Side-chain changes in a minibinder designed against FliN

The starting design was a helical minibinder of 78 residues that laid its first two helices against the flagellar motor switch protein FliN from Pseudomonadaceae. Every structure and binding effect described here was predicted by computation, not measured.

Target sequence: MTATVDAIELEEARVAVNDGQSPLIKRDMNLIKHVVVELVVQLGHASMSVDELFALKAGDVVKLLEQVHEPASLCLDGKPVARGNLVAVDDNFGIQLTEIL

Starting design: SREQEAKNVFAFMYSFRDSLREKVENGEGLTREDRIAFYALGAIRKMAERDPSIMSEEDMKKFNEIYEEIKALYDALQ

Predicted structure:
Amino acid sequence: MTATVDAIELEEARVAVNDGQSPLIKRDMNLIKHVVVELVVQLGHASMSVDELFALKAGDVVKLLEQVHEPASLCLDGKPVARGNLVAVDDNFGIQLTEIL
Amino acid sequence: SREQEAKNVFAFMYSFRDSLREKVENGEGLTREDRIAFYALGAIRKMAERDPSIMSEEDMKKFNEIYEEIKALYDALQ
């Protein structure tokens, strides 16, 4: 093992101190706040048999389970984190948030 | 750097895991920040699975081990 390994190990040893009477151990969001993640806007769901799925053709309409007034969901890792209405932002889609979850 | 970013993510995961352990022991509930942090880790996992340049195989194995510990604690608190 090299001397550089020893220096790294020492820094890691003192990350958390808990004396049992102190505030709870707290996570530090600053460590990950710069991480860029993908968000997905979900408009709705549909279900159909596999037979129906194979029969799909261009021009077909697939009815979603949601009603037209239901808000879309802004999702992180498949989980809704906000809801809102689909809007246009210049030449792009956007979502105007109405609820933070 | 990428090496420092990985160290920061792992440091966060260890502290998050320990924080959740304490919540399980004390009967506390999840906060919104806890939920968002967990979802962000799941998103990072999927991004790294799709793009090998994000995490080495060694780091991915380590990430998955810690992630599964966090998930078990998170699920217990839901």

Helix 1 followed the target from L24 to I32, with binder F12 nestled among target R27, D28, M29, L31 and I32. Binder T31, E33 and D34 gathered around target R27. Along helix 2, binder I36, Y39, A43 and I44 covered a hydrophobic surface that included target V35, V37, L76 and V81, while binder K46 and R50 formed salt bridges with target D77 and E38, respectively. All substitutions below are in the binder.

The first variant, T31D with E33D, was about as likely to bind as the starting design, by the model. In the loop before helix 2, D31 turned a hydrogen bond with target R27 into a salt bridge, while the shortened acid at position 33 lost its own bridge to that arginine. Gain and loss may have cancelled, and neither substitution was kept.

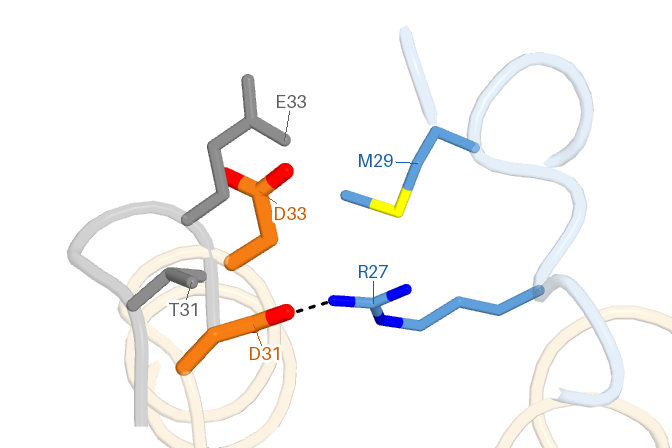
T31D and E33D near target R27 and M29, with old side chains in gray, new ones in orange and target residues in blue. Each close-up shows one of several predicted models, with close polar atoms joined by dashes; the text counts only contacts that most of the models share.

Combining N8Y, F16L, E22R and R32G made predicted binding far less likely. Originally, binder N8 had touched target L31, F16 had leaned on target R27, and E22 and R32 had hydrogen-bonded to the target backbone at I25 and L101. The model could not place the variant reliably, so no single change could be blamed. The starting design stood.

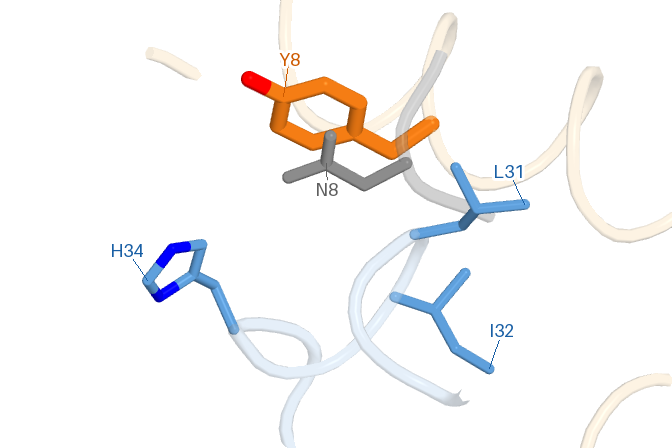
N8Y with target L31, I32 and H34.

With S19E and A43N, the design was more likely to bind, by the model. On helix 1, S19 had hydrogen-bonded to the backbone of target I25; the longer E19 reached both the backbone and the charged side chain of target R27. On helix 2, N43 kept alanine's contact with target V37, added L76 and hydrogen-bonded to the backbone of E38. Either set of polar contacts may have outweighed the loss of binder E22's hydrogen bond to target I25. This became the best design so far.

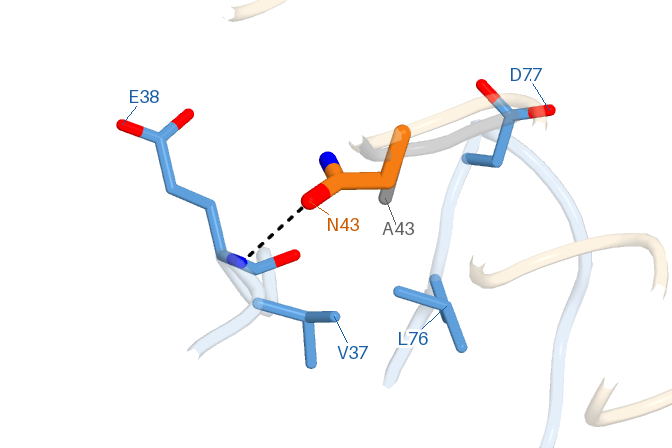
A43N with target V37, E38, L76 and D77.

A variant carrying N8L, Y39S, R50E and K62E came out far less likely to bind in the model and was dropped. It had no dependable placement. Serine plausibly could not replace the ring of Y39 against target L76, K79 and V81, and R50E put an acid where target E38 had found a positive partner. Neither effect was separated from the changes at N8, beside target L31, or K62, outside the interface.

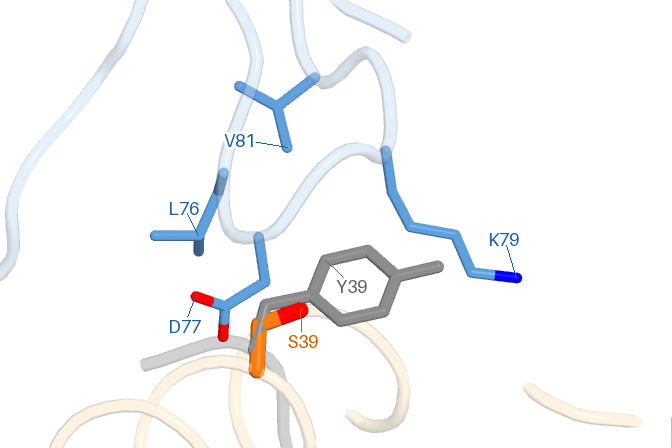
Y39S with target L76, D77, K79 and V81.

E68A and L73A, both on helix 3, raised the modelled likelihood of binding and were carried forward. Neither position made lasting contact with the target before or after. Binder N43 settled against target E38, but the contacts offered no direct explanation for the gain.

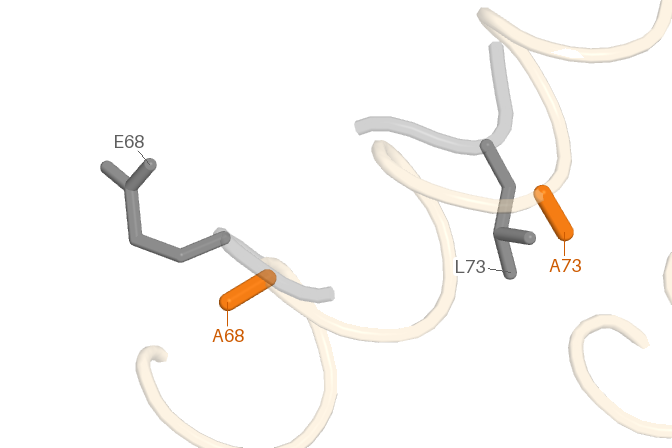
E68A and L73A, with no target residue near enough to draw.

Pairing E33D with A40V on helix 2 left the design less likely to bind, by the model, and neither was kept. V40 made firmer contact with target V37, but D33 gave up the salt bridge to target R27 and the contact with M29, and binder N43 eased away from target E38. Unlike in the first variant, no new acid at position 31 offset the shorter side chain. That may explain the difference, although the valine could also have contributed.

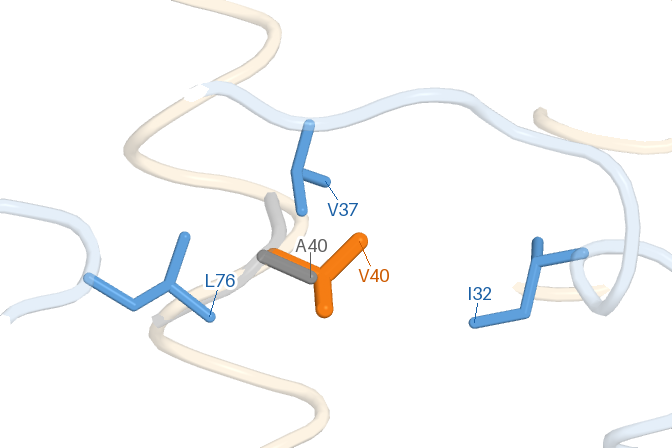
A40V with target I32, V37 and L76.

For N8L, V9Q, E33V and R50Y together, the model found binding far less likely, and the set was discarded. No trustworthy arrangement of the complex emerged. The changes removed charged partners of target R27 and E38, altered the residue beside target L31 and put a polar group near target I32 and V35. Any of these might have hurt.

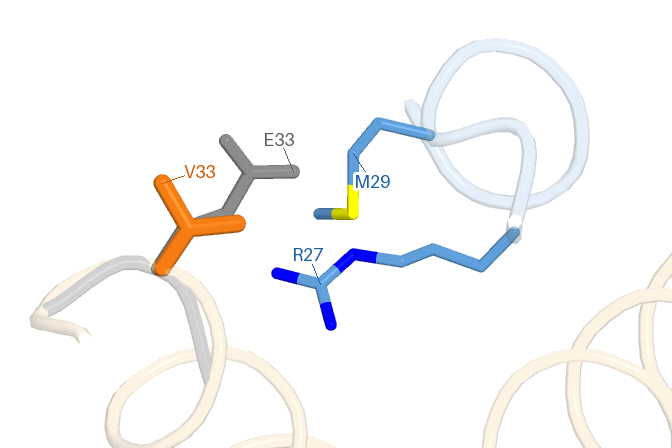
E33V near target R27 and M29, with the variant laid onto the earlier design's pose.

R35K and F38V on helix 2 made little difference to the predicted chance of binding and were not adopted. R35 had only grazed target L101, and lysine made no lasting contact. Binder position 38 stayed clear of the target with either side chain. Both seemed peripheral, although binder S15 did lose its contact with target R27.

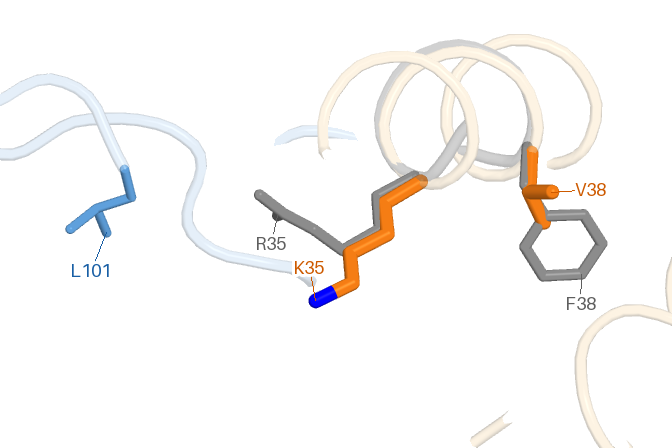
R35K and F38V with target L101.

The combination of F12W, F16W, R35A and M47K was far less likely to bind, by the model, and was set aside without a reliable bound structure. F12 had been closely surrounded by the target stretch from R27 to I32, and F16 had rested on R27, so the larger tryptophans may not have fitted. The trimmed side chain near target L101 and the new charge near target V36, V37 and E38 could not be ruled out.

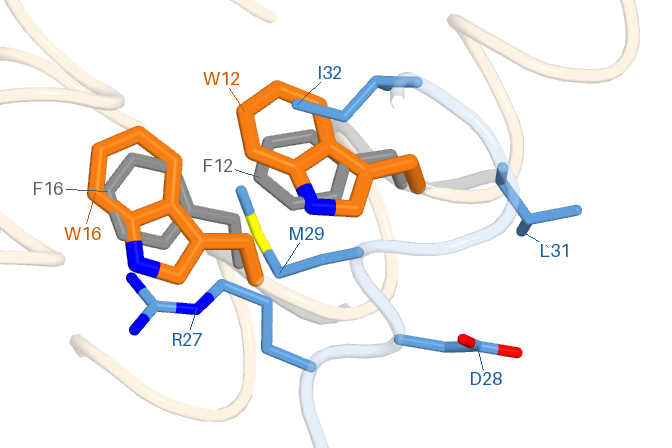
F12W and F16W with target R27, D28, M29, L31 and I32.

After E22G and Y39W, modelled binding was about as likely as before, and the best design so far was unchanged. Tryptophan covered target L76, K79 and V81 as tyrosine had, suggesting that this patch accepted either aromatic ring. E22 had by then only skimmed target S22 and L24, so glycine removed little contact.

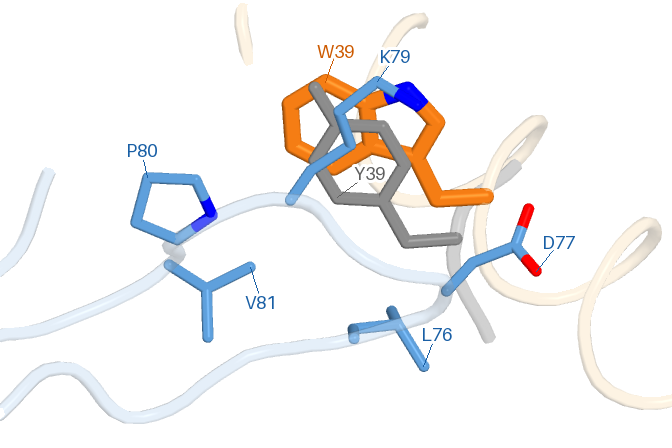
Y39W with target L76, D77, K79, P80 and V81.

V9I and E19Y on helix 1 left the computed likelihood of binding roughly level and were not retained. The larger I9 reached target V35. Y19 exchanged the salt bridge to target R27 for a side-chain hydrogen bond and lay against I25 and R27. Binder E22 regained its bond to the backbone of target I25, while binder S15 and E33 lost some contact with R27. The exchanges appeared to balance.

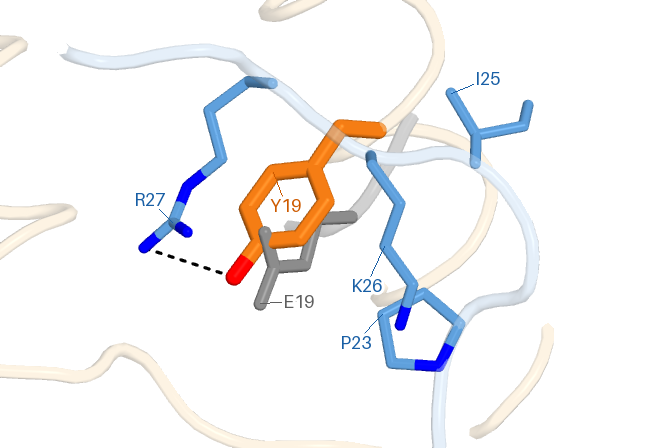
E19Y with target P23, I25, K26 and R27.

The single substitution A37L on helix 2 made the design more likely to bind, by the model. Alanine had hardly reached target M29, whereas leucine rested against both M29 and R27. It probably filled spare room beside the methionine and the nonpolar stem of the arginine, even though binder F12 and E33 ceded contact with M29, and F12 with target D28. L37 joined the best design so far.

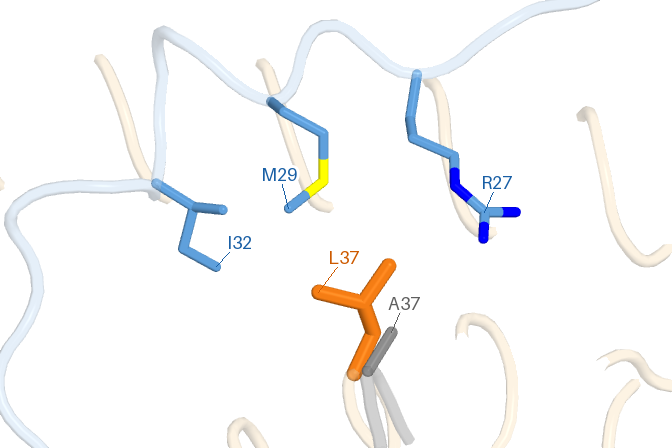
A37L with target R27, M29 and I32.

A11E on helix 1 had no appreciable effect on the predicted likelihood of binding. Glutamate lay against target L31, which alanine had only brushed, but found no charged partner there. The extra contact seemed to add little, and alanine stayed.

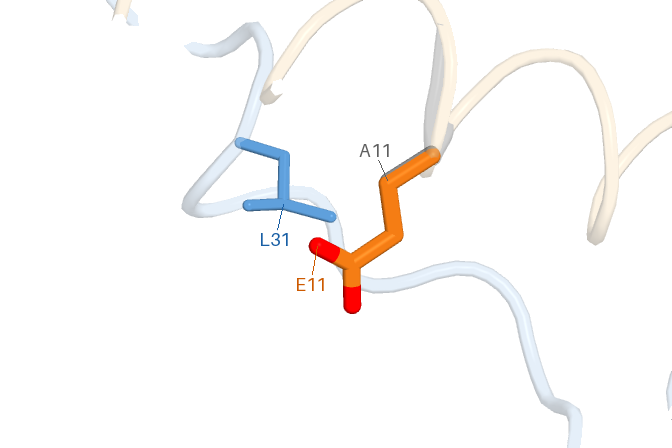
A11E beside target L31, with the old binder laid onto the new pose.

With L37H, binding became less likely in the model. Histidine still touched target R27 and M29 and even hydrogen-bonded to R27, but binder E33 lost its salt bridge to that arginine. The polar ring may have displaced a more useful partner that leucine had left in place. Leucine was retained.

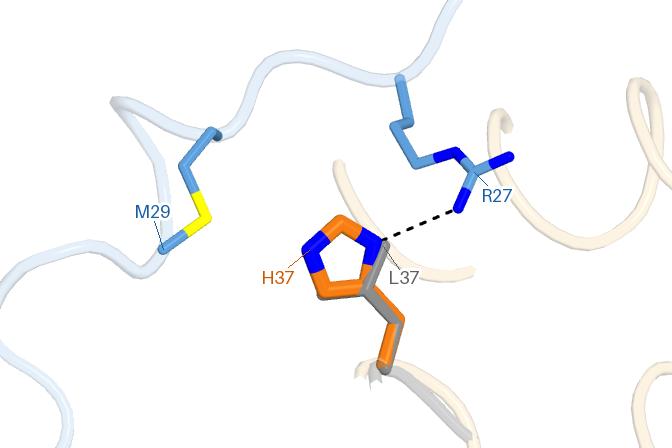
L37H beside target R27 and M29, with the old binder laid onto the new pose.

E19S and N43A, which restored the starting residues, lowered the modelled chance of binding. S19 still touched target R27, but without the salt bridge or backbone hydrogen bond. A43 lost the bond to the backbone of target E38 and sat against D77 instead. Binder F12, E33 and L37 also loosened around R27. The result supported keeping E19 and N43, again without separating their effects.

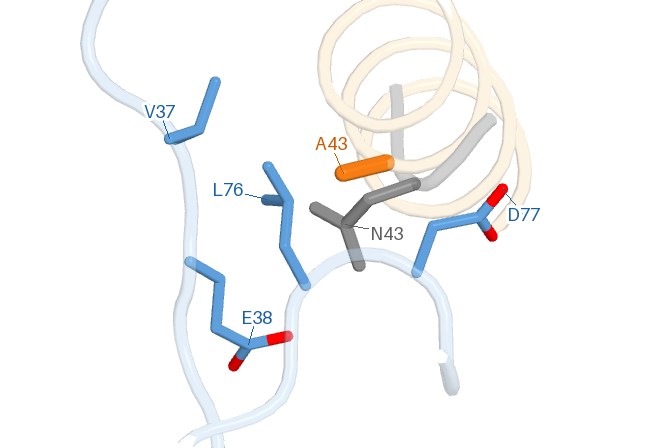
N43A with target V37, E38, L76 and D77.

E33W alone left the design far less likely to bind, by the model, and was rejected. Tryptophan could not replace the salt bridge to target R27 and made only glancing contact with R27 and M29. Binder E19 also lost its bond to the backbone of R27, and binder M47 drew away from target E38. Lost charge and added bulk together probably unsettled the group around the arginine.

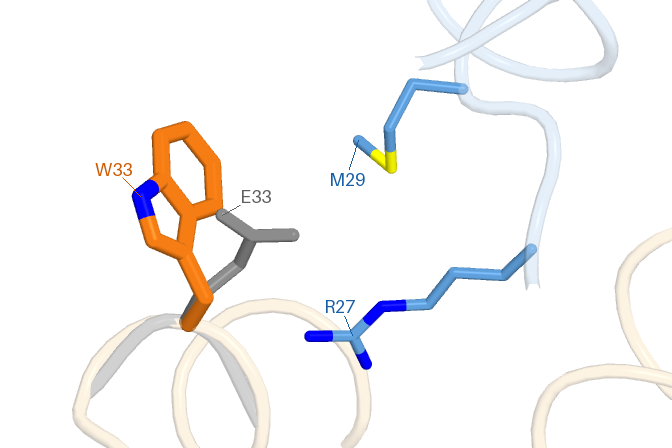
E33W beside target R27 and M29, with the old binder laid onto the new pose.

A variant with E3D, F16L, D18G and R21Q, all on helix 1, was more likely to bind according to the model and became the best design so far. Binder positions 3 and 21 stayed off the target, position 18 remained at the fringe, and L16 touched target R27 more lightly than phenylalanine had. These contacts did not explain the gain. F16L had also appeared in an earlier, much poorer variant, a reminder that a group's outcome says little about each member.

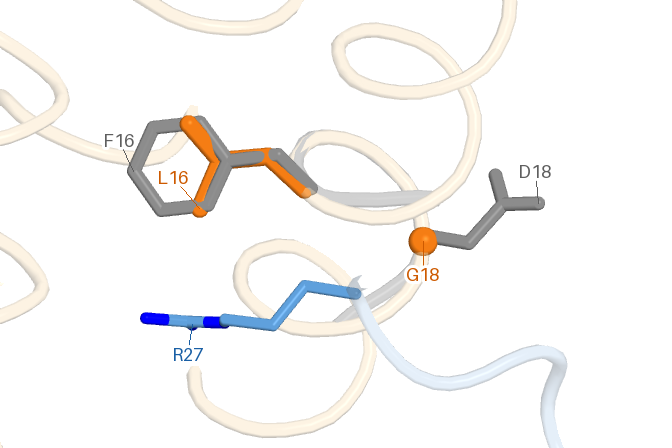
F16L and D18G with target R27, the old binder laid onto the new pose.

When E33W was combined with I36Y, predicted binding was far less likely, and neither was kept. Y36 preserved the contact with target V81 and added hydrogen bonds to the target backbone at V81 and L101. However, W33 again forfeited the salt bridge to target R27, and binder V9 slipped from target I32. Given its effect alone, E33W was the probable cause; the value of I36Y by itself remained unknown.

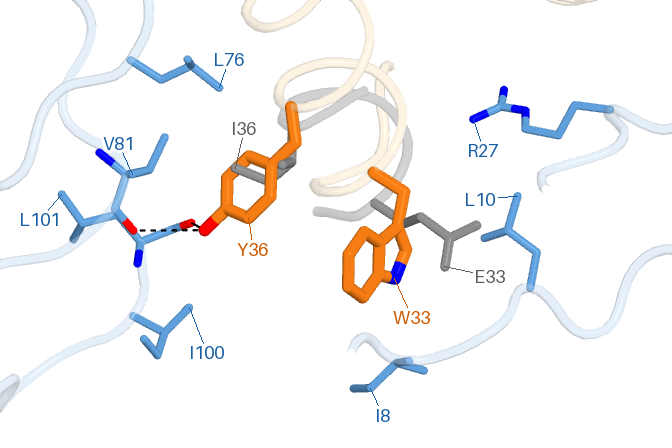
I36Y and E33W with target residues including R27, L76, V81, I100 and L101.

The best design overall carried E3D, F16L, D18G, S19E, R21Q, A37L, A43N, E68A and L73A. By the model, it was far more likely to bind than the starting design. Its confidently predicted interface also reached target E11, through contact with binder Y14 and a salt bridge from binder R17.

Final design: SRDQEAKNVFAFMYSLRGELQEKVENGEGLTREDRILFYALGNIRKMAERDPSIMSEEDMKKFNEIYAEIKAAYDALQ

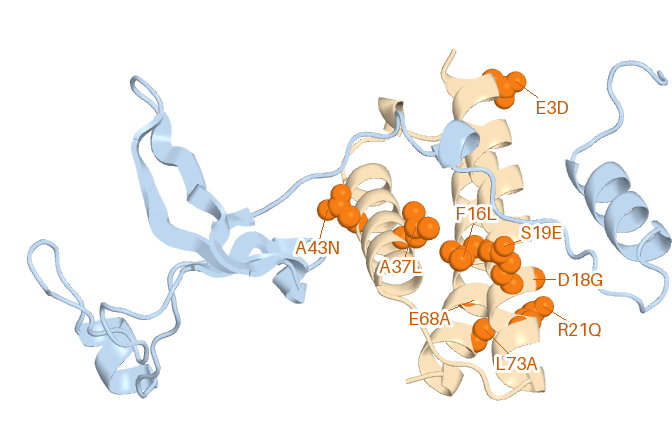
The final complex, with the target in pale blue, the binder in pale orange and side chains that differ from the start as orange spheres.

The predictions favored a binder that surrounded target R27 with acids, at binder E19, E33 and D34, and set a nonpolar L37 against target R27 and M29. They favored E19 and N43 as a pair, each able to hydrogen-bond to the target backbone, although tyrosine at 19 was tolerated alongside V9I. Hydrophobic cover came from binder F12 near target L31 and I32, binder I36 and I44 on target V81 and V35, and an aromatic ring at binder position 39 over target L76, K79 and V81. Basic binder K46 and R50 met target D77 and E38.

The clearest things to avoid were tryptophan at binder position 33 and histidine at 37, both of which broke the E33 salt bridge; losing that bridge was tolerated only when binder D31 supplied another. Enlarging binder F12, shrinking Y39, or replacing N8, R32 or R50 occurred only within combinations predicted to be far less likely to bind, so those changes called for caution without being individually shown to harm.